# Reshaping a minibinder against a Sphingomonas DUF2383 protein

The target is a DUF2383 domain-containing protein from Sphingomonas, or possibly one domain of it. Its binding site is a helical surface where leucines, valines, alanines and a methionine lie among polar and charged residues.

Target sequence: MNYDEMLHTLEEHHRRIIDGIGKIERHCAASCPGSDQLAKDRQSLTDASLARSKFVSETVVPALLEDADTDLRSALSDLLVALTAKRLMSNAHIAKWTYASIEADWAGYCSGARDIWAMMKTQIERERRALITQLRLRSADKKRASVSRPGEFLGEDA

Starting minibinder, 65 residues: MYKEFQEKFASLTEKQQEILVKKIEKHLKSILKKLKPLDGESLYYYIEFIFLAFFDILYNEVKKE

A model of the two together, with the target as the first chain:
């Protein structure tokens, strides 16, 4: 997967998470505890967050580390530490809030969920600043290198 | 094994959870600055491993609060 493909894929992961948060925010605003649609939307957000975490940790960060200087390596490490912490907090929220406990304390669920959404949005911003910026730079550098080698396939003749 | 740590973490109050996570993050960032560069595929596993090791050390301390 090239840098431009990683960039667009990561942006799609972020969009899916933001859209998923929006669906649950609407449930909390409408006071609809215990609905089947809430359960489906909670599961969908969980799946989207996990898919983003796997893509970041298994594809994007390893690719960016290959030519990373010390500053970038430190930023990538800090980002993975934050991601691990967020995963722990998100999973604890999910385990605490079953169908029954949500029905028993709807206000408590929505309050806890807002804290988790804030953490998820913060992690998205970390990824935008550290990963998306770097992916754009590397994608632009690859395009520049391709243009500067005008052979048959714009490849290297040396 | 990760499930066991999740269950222990979920048993903590929200304040205890925040304190534990912040302590682990501080120690882990400090250690990562001192380590030689790791390859990309190893870095994620080392972070999770060290995070869980600090969890084991600090959990009982934080639980008392």
């Amino acid at each position: 997967m090239n840098y431009d493909e990683m960039l667009h894929t990561l942006e799609e992961h972020h969009r899916r998470i933001i859209d998923g948060i929006g669906k649950i925010e609407r449930h909390c605003a409408a006071s609809c505890p215990g609905s089947d649609q809430l359960a489906k939307d909670r599961q969908s957000l969980t799946d989207a967050s996990l898919a983003r975490s796997k893509f970041v940790s298994e594809t994007v960060v390893p690719a960016l580390l290959e030519d990373a200087d010390t500053d970038l390596r430190s930023a990538l490490s800090d980002l993975l530490v934050a991601l691990t912490a967020k995963r722990l907090m998100s999973n604890a929220h999910i385990a605490k809030w079953t169908y029954a406990s949500i029905e028993a304390d709807w206000a408590g669920y929505c309050s806890g969920a807002r804290d988790i959404w804030a953490m998820m949005k913060t992690q998205i911003e970390r990824e935008r600043r550290a990963l998306i910026t770097q992916l754009r730079l590397r994608s632009a550098d690859k395009k520049r290198a391709s243009v500067s080698r005008p052979g048959e396939f714009l490849g290297e003749d040396a | 094994m990760y499930k066991e740590f999740q269950e222990k973490f979920a048993s903590l109050t929200e304040k205890q959870q925040e304190i534990l996570v912040k302590k682990i993050e501080k120690h882990l960032k400090s250690i990562l600055k001192k380590l030689k560069p790791l390859d990309g595929e190893s870095l994620y596993y080392y972070i999770e491993f060290i995070f869980l090791a600090f969890f084991d050390i600090l959990y009982n301390e934080v639980k008392k609060e």

Every structure and binding outcome here is a computational prediction, and none comes from an assay.

At the start, the binder's third helix lays L43, I47, F51 and F55 along the target, from L65 to L88. Its first two helices meet the target between D78 and K96, and the loop before helix 3 reaches target R73. Each mutant is built on the current lead, which at first is this starting design.

## G40I

Q: If we make G40I in the binder's loop, do we lose affinity?

A: Yes, predicted affinity falls, so the lead stays. Glycine only grazes target P62 and L65, and isoleucine finds no lasting contact. Binder P37 also stops resting against target R73, and L38 loses its backbone hydrogen bond to that arginine. A bulky, β-branched residue probably distorts the loop.

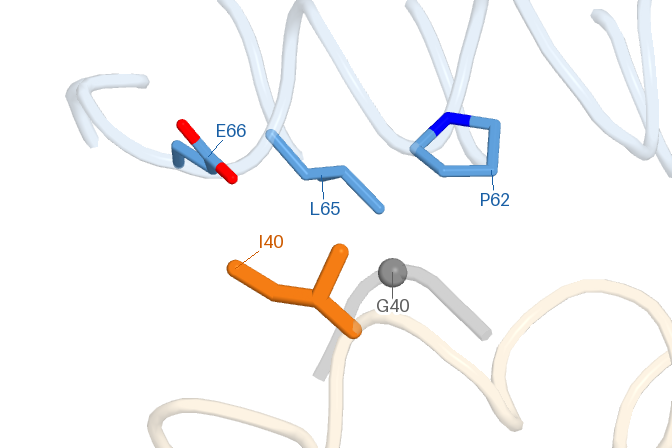
G40I beside target P62, L65 and E66, with the old side chain in gray, the new one in orange and target residues in blue. Only one of the repeated predictions is pictured each time, with dashes for its possible hydrogen bonds; some don't hold up in repeat predictions, and the text doesn't count them.

## Q6Y/L28Y/P37E

Q: Rank Q6Y/L28Y/P37E against the current lead: which binds the target more strongly?

A: The lead, by a wide predicted margin. In the lead, binder Q6 in helix 1 meets target N91, L28 in helix 2 meets target V81, and loop residue P37 meets target R73. The mutant cannot be placed reliably on the target. The tyrosines may crowd the interface, or losing proline may loosen the loop, but we cannot separate these effects.

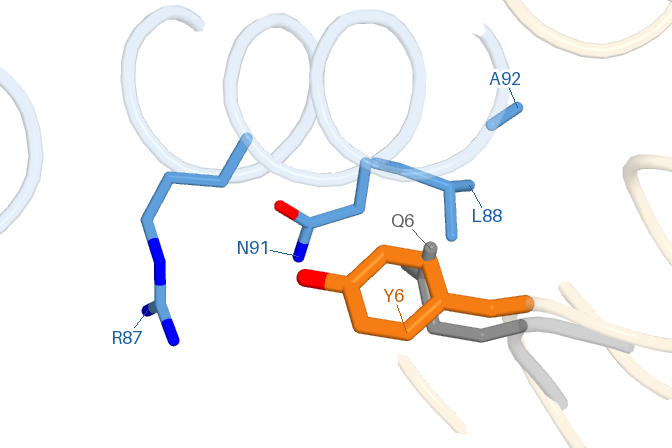
Q6Y, overlaid on the lead's pose, near target R87, L88, N91 and A92.

## A10S

Q: Is the A10S mutant a weaker or stronger partner for the target?

A: Apparently neither: predicted binding is about the same, and we keep alanine. This helix 1 residue brushes target A92, while serine brushes A92 and A95. Either small side chain seems to suit the edge of the site.

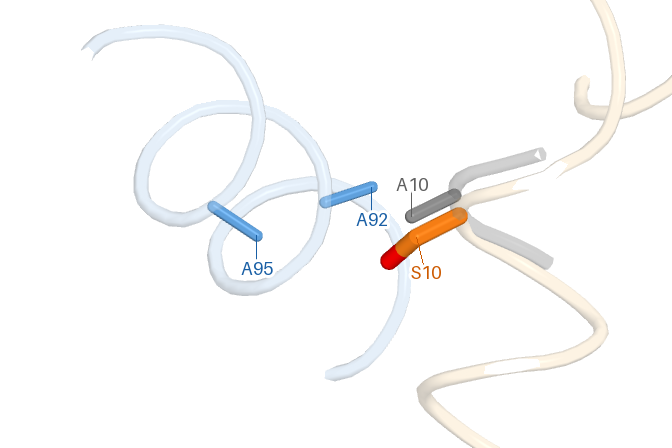
A10S next to target A92 and A95.

## D39P/G40S/L43F

Q: Do we lose affinity with D39P/G40S/L43F?

A: No, we are predicted to gain it, and this becomes the current lead. In helix 3, binder L43 touches target L65 and L80, whereas F43 also reaches L76 and S77. In the loop, S40 settles against target L65, which glycine only skims, and P39 stays as marginal to target R73 as aspartate is. The aromatic ring plausibly fills a largely hydrophobic patch better, though the credit belongs to the three changes together.

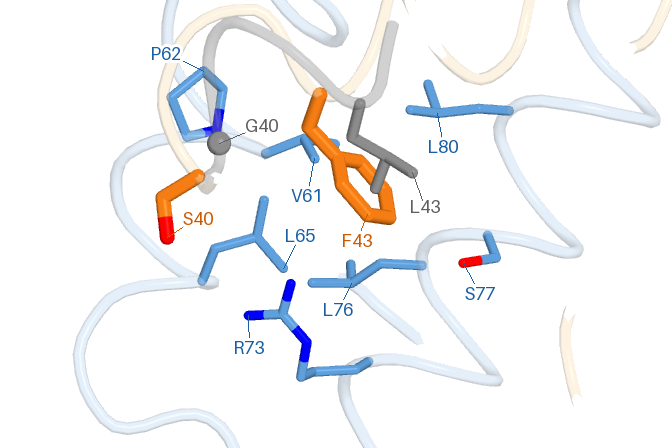
L43F and G40S among target L65, R73, L76, S77 and L80.

## E18K

Q: Which binds more strongly, E18K or the current lead?

A: The mutant is predicted to be stronger, and it takes the lead. In helix 2, glutamate hardly reaches target M89, but lysine lies against it. Lysine's long hydrocarbon stem suits methionine, and its positive charge may also be more welcome near target D115.

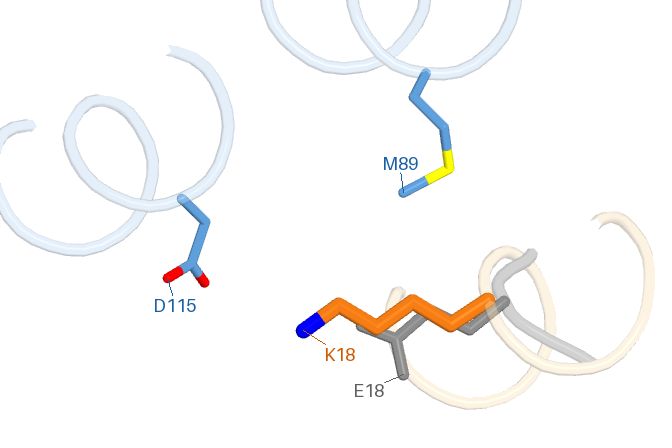
E18K with target M89 and D115.

## F43I

Q: Does F43I make a weaker or stronger partner?

A: Far weaker, by prediction, so F43 stays. Isoleucine retains target L65 and L80 but gives up L76 and S77. Binder S40 gains contact with target P62 while losing its hydrogen bond to R73, and distant binder Q6 loses its packing and hydrogen bond with target L88. This single change suggests that the ring helps seat the whole binder.

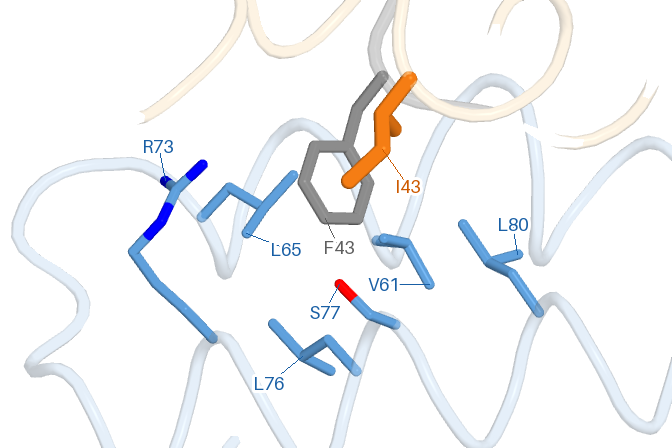
F43I among target L65, L76, S77 and L80.

## K18G/V21A/F51I

Q: If we make K18G/V21A/F51I, do we lose affinity?

A: Yes, predicted affinity falls sharply, and the lead is unchanged. In the lead, binder K18 and V21 cover target M89 and A85, while F51 in helix 3 spans target V81, T84, A85 and L88. No dependable bound arrangement emerges for the mutant. All three side chains shrink, probably removing too much packing, and glycine may also destabilize helix 2.

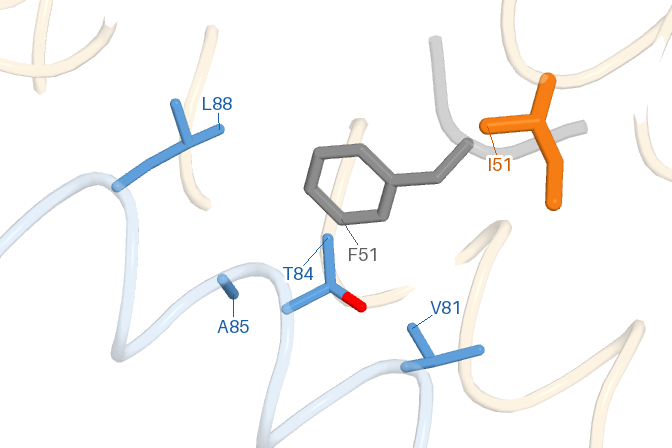
F51I, overlaid on the lead's pose, facing target V81, T84, A85 and L88.

## A10S/L28I/E48K

Q: Rank A10S/L28I/E48K against the current lead: which binds more strongly?

A: The mutant is computed to be stronger, and all three changes carry forward. Binder S10 now rests against target A92, and I28 keeps leucine's contact with target V81. In helix 3, E48 forms a salt bridge with target R87, whereas K48 merely grazes T84. That bridge is evidently dispensable here. Since A10S alone makes little difference earlier, the contacts offer no clear explanation for the gain.

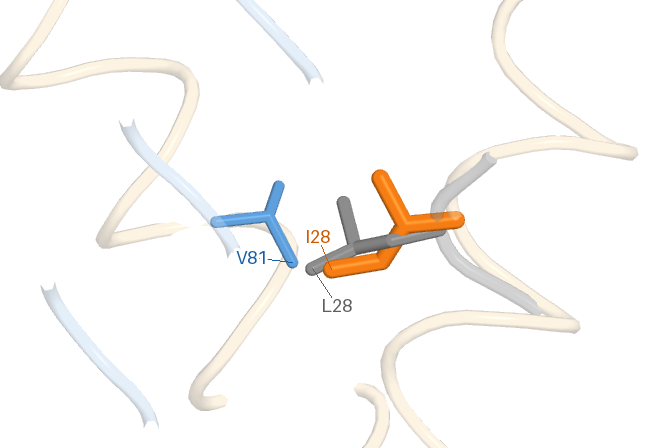
L28I beside target V81.

## F43D

Q: Is F43D a weaker or stronger partner for the target?

A: Much weaker, the prediction says, so we keep phenylalanine. Its ring lies against target L65, L76, S77 and L80, but with aspartate the binder's placement becomes uncertain. A short, charged side chain would probably leave this patch unfilled and be costly to bury among leucines.

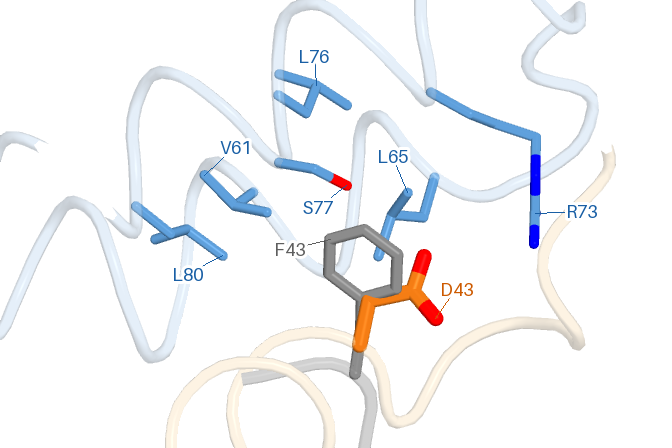
F43D with target L65, L76, S77 and L80.

## Q6N/F51Y/F55L

Q: Does making Q6N/F51Y/F55L cost us affinity?

A: Yes, the predicted loss is large, and the lead stands. Binder Q6, F51 and F55 all converge on target L88, and Q6 hydrogen-bonds to both its backbone and target N91. The mutant yields no trustworthy complex. Asparagine and leucine may fall short, and tyrosine may bury a hydroxyl, but none can be blamed individually.

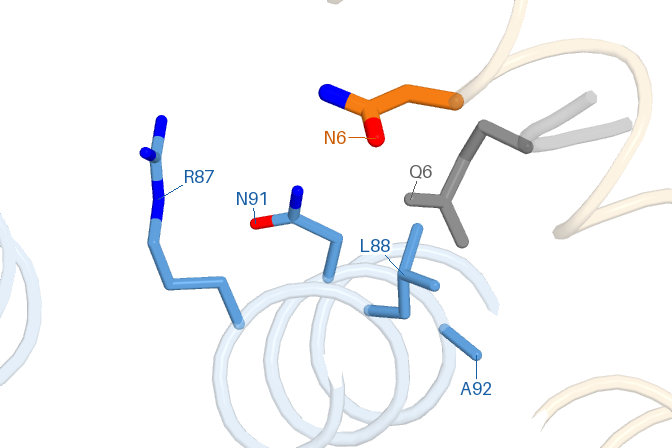
Q6N near target R87, L88, N91 and A92.

## L38I/S40D/Y44K

Q: Between L38I/S40D/Y44K and the current lead, which binds more strongly?

A: Neither; they look equivalent in the prediction, so the lead stays. Binder I38 preserves the backbone hydrogen bond to target R73. D40 remains against target L65 and replaces serine's hydrogen bond to R73 with a salt bridge. In helix 3, K44 loosens tyrosine's contacts with target S57 and L80. Meanwhile, binder F43 gains target V61, and binder I47 loses target V81. The gains and losses may cancel.

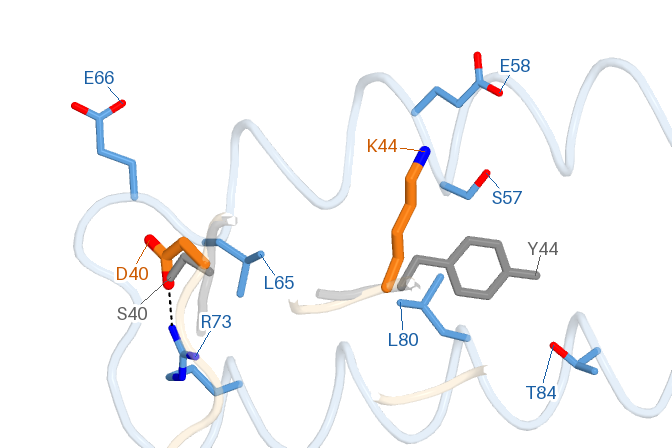
Y44K and S40D with target S57, E58, L65, R73 and L80.

## V21I

Q: Is the V21I mutant a weaker or stronger partner?

A: Apparently neither, as modelled, and valine remains. From helix 2, V21 touches target A85 and M89, while isoleucine holds only A85. The extra carbon seems to be tolerated without adding useful packing.

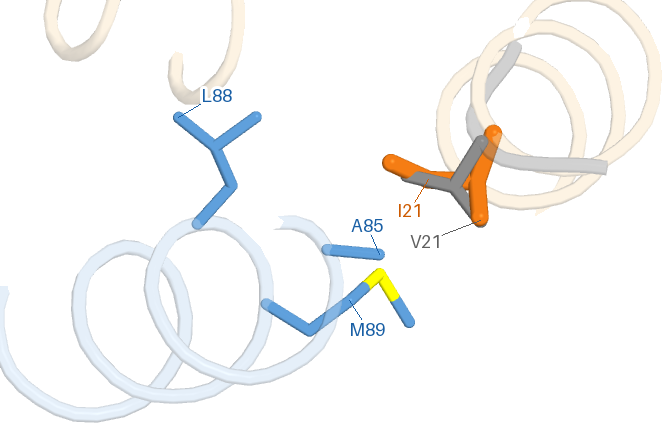
V21I beside target A85, L88 and M89.

## E25R/L38Q/F51D

Q: If we make E25R/L38Q/F51D, do we lose affinity?

A: Yes, computed affinity drops steeply, and we keep the lead. There, binder E25 in helix 2 leans on target V81, L38 bonds through its backbone to target R73, and F51 covers the target from V81 to L88. The mutant's position is unresolved. Putting a charge in place of the F51 ring is a likely cause, although the other changes may contribute.

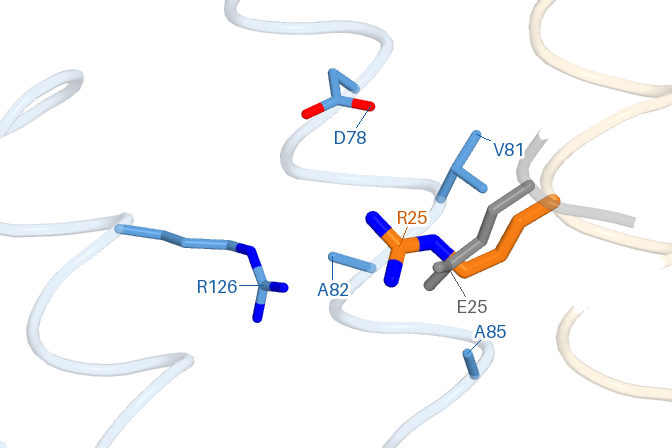
E25R near target D78, V81, A82, A85 and R126.

## S10D/K23L/S40D

Q: Rank S10D/K23L/S40D against the current lead: which binds more strongly?

A: The lead is predicted to, and it stays. Binder D10 still touches target A92, and position 23 in helix 2 has no lasting target contact either way. D40 trades a hydrogen bond for a salt bridge with target R73 but leaves L65. Binder E25 and F43 gain target A85 and V61 respectively, while binder K29 loses its salt bridge to target D78. These mixed shifts single out no cause.

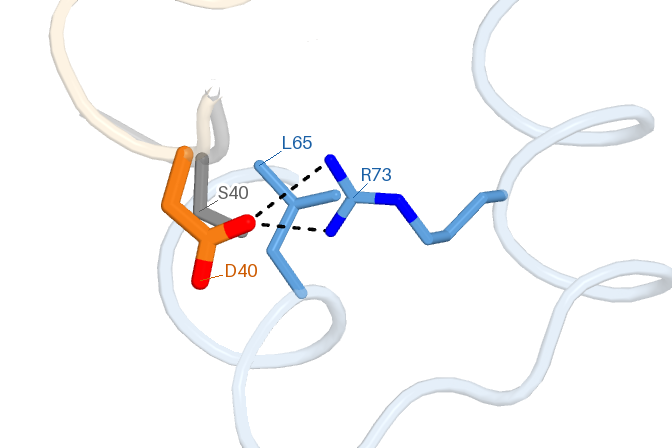
S40D with target L65 and R73.

## L38Y/F43Q/F51L

Q: Does L38Y/F43Q/F51L give the target a weaker or stronger partner?

A: A far weaker one is predicted, so nothing carries forward. In the lead, binder L38 holds target R73, while F43 and F51 cover the patches around target L80 and A85. The mutant has no convincing bound position. Replacing both rings, one with a polar amide and one with a smaller aliphatic group, probably strips out much of the hydrophobic contact.

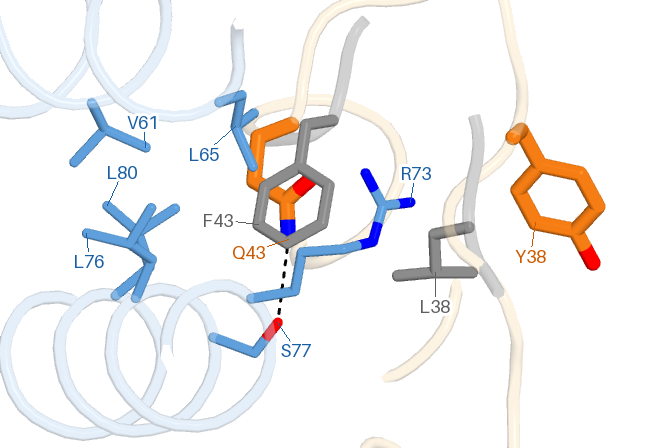
F43Q and L38Y among target L65, R73, L76, S77 and L80.

## Q17L/F43W/F55K

Q: Do we lose affinity with Q17L/F43W/F55K?

A: Yes, the expected loss is severe, and the lead holds. Binder Q17 in helix 2 only skims target M89 and A92, F43 sits among the target's leucines, and F55 covers target L88. The mutant's contacts cannot be read with confidence. Tryptophan may be too large, or lysine a poor cover for L88, but this combination cannot tell us which.

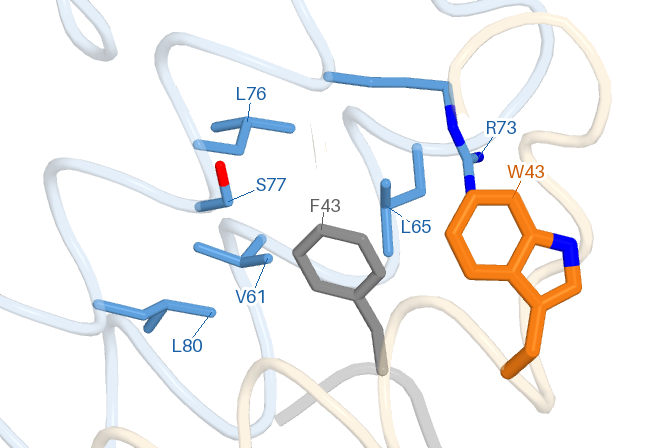
F43W, overlaid on the lead's pose, with target L65, L76, S77 and L80.

## What this target wants from a binder

The best design carries A10S/E18K/L28I/D39P/G40S/L43F/E48K. It is predicted to bind far better than the start, and its interface is modelled with confidence.

Final sequence: MYKEFQEKFSSLTEKQQKILVKKIEKHIKSILKKLKPLPSESFYYYIKFIFLAFFDILYNEVKKE

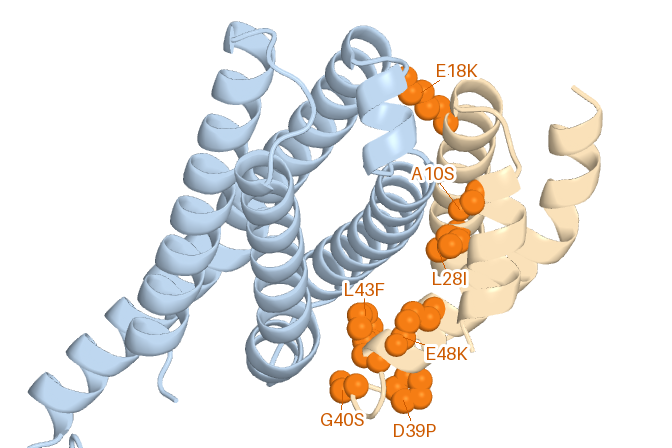
The final complex, with the target in pale blue, the binder in pale orange and side chains that differ from the start as orange spheres.

The predictions favor a hydrophobic face on binder helix 3. The clearest case is F43, against target L65, L76, S77 and L80, where either isoleucine or aspartate alone is very damaging. Binder Y44, I47, F51 and F55 extend this face to target L88. Every mutant altering F51 or F55 fares far worse, though always with other changes present.

Around that face, the predictions favor lysine over glutamate at binder position 18, where it lies on target M89 and, in the final design, forms a salt bridge with D115. That design also pairs binder E14 with target K96 and binder K29 with target D78. Binder Q6 supplies hydrogen bonds, F9 adds packing, and either valine or isoleucine serves at 21. In the loop, a small polar residue at 40 and the backbone of 38 hold target R73.

The predictions argue against shrinking the helix 3 phenylalanines, putting charges in their place, or placing isoleucine at 40. They also give little reason to chase salt bridges for their own sake: mutants that add one to target R73 do not improve, while the mutant that gives one up at target R87 does.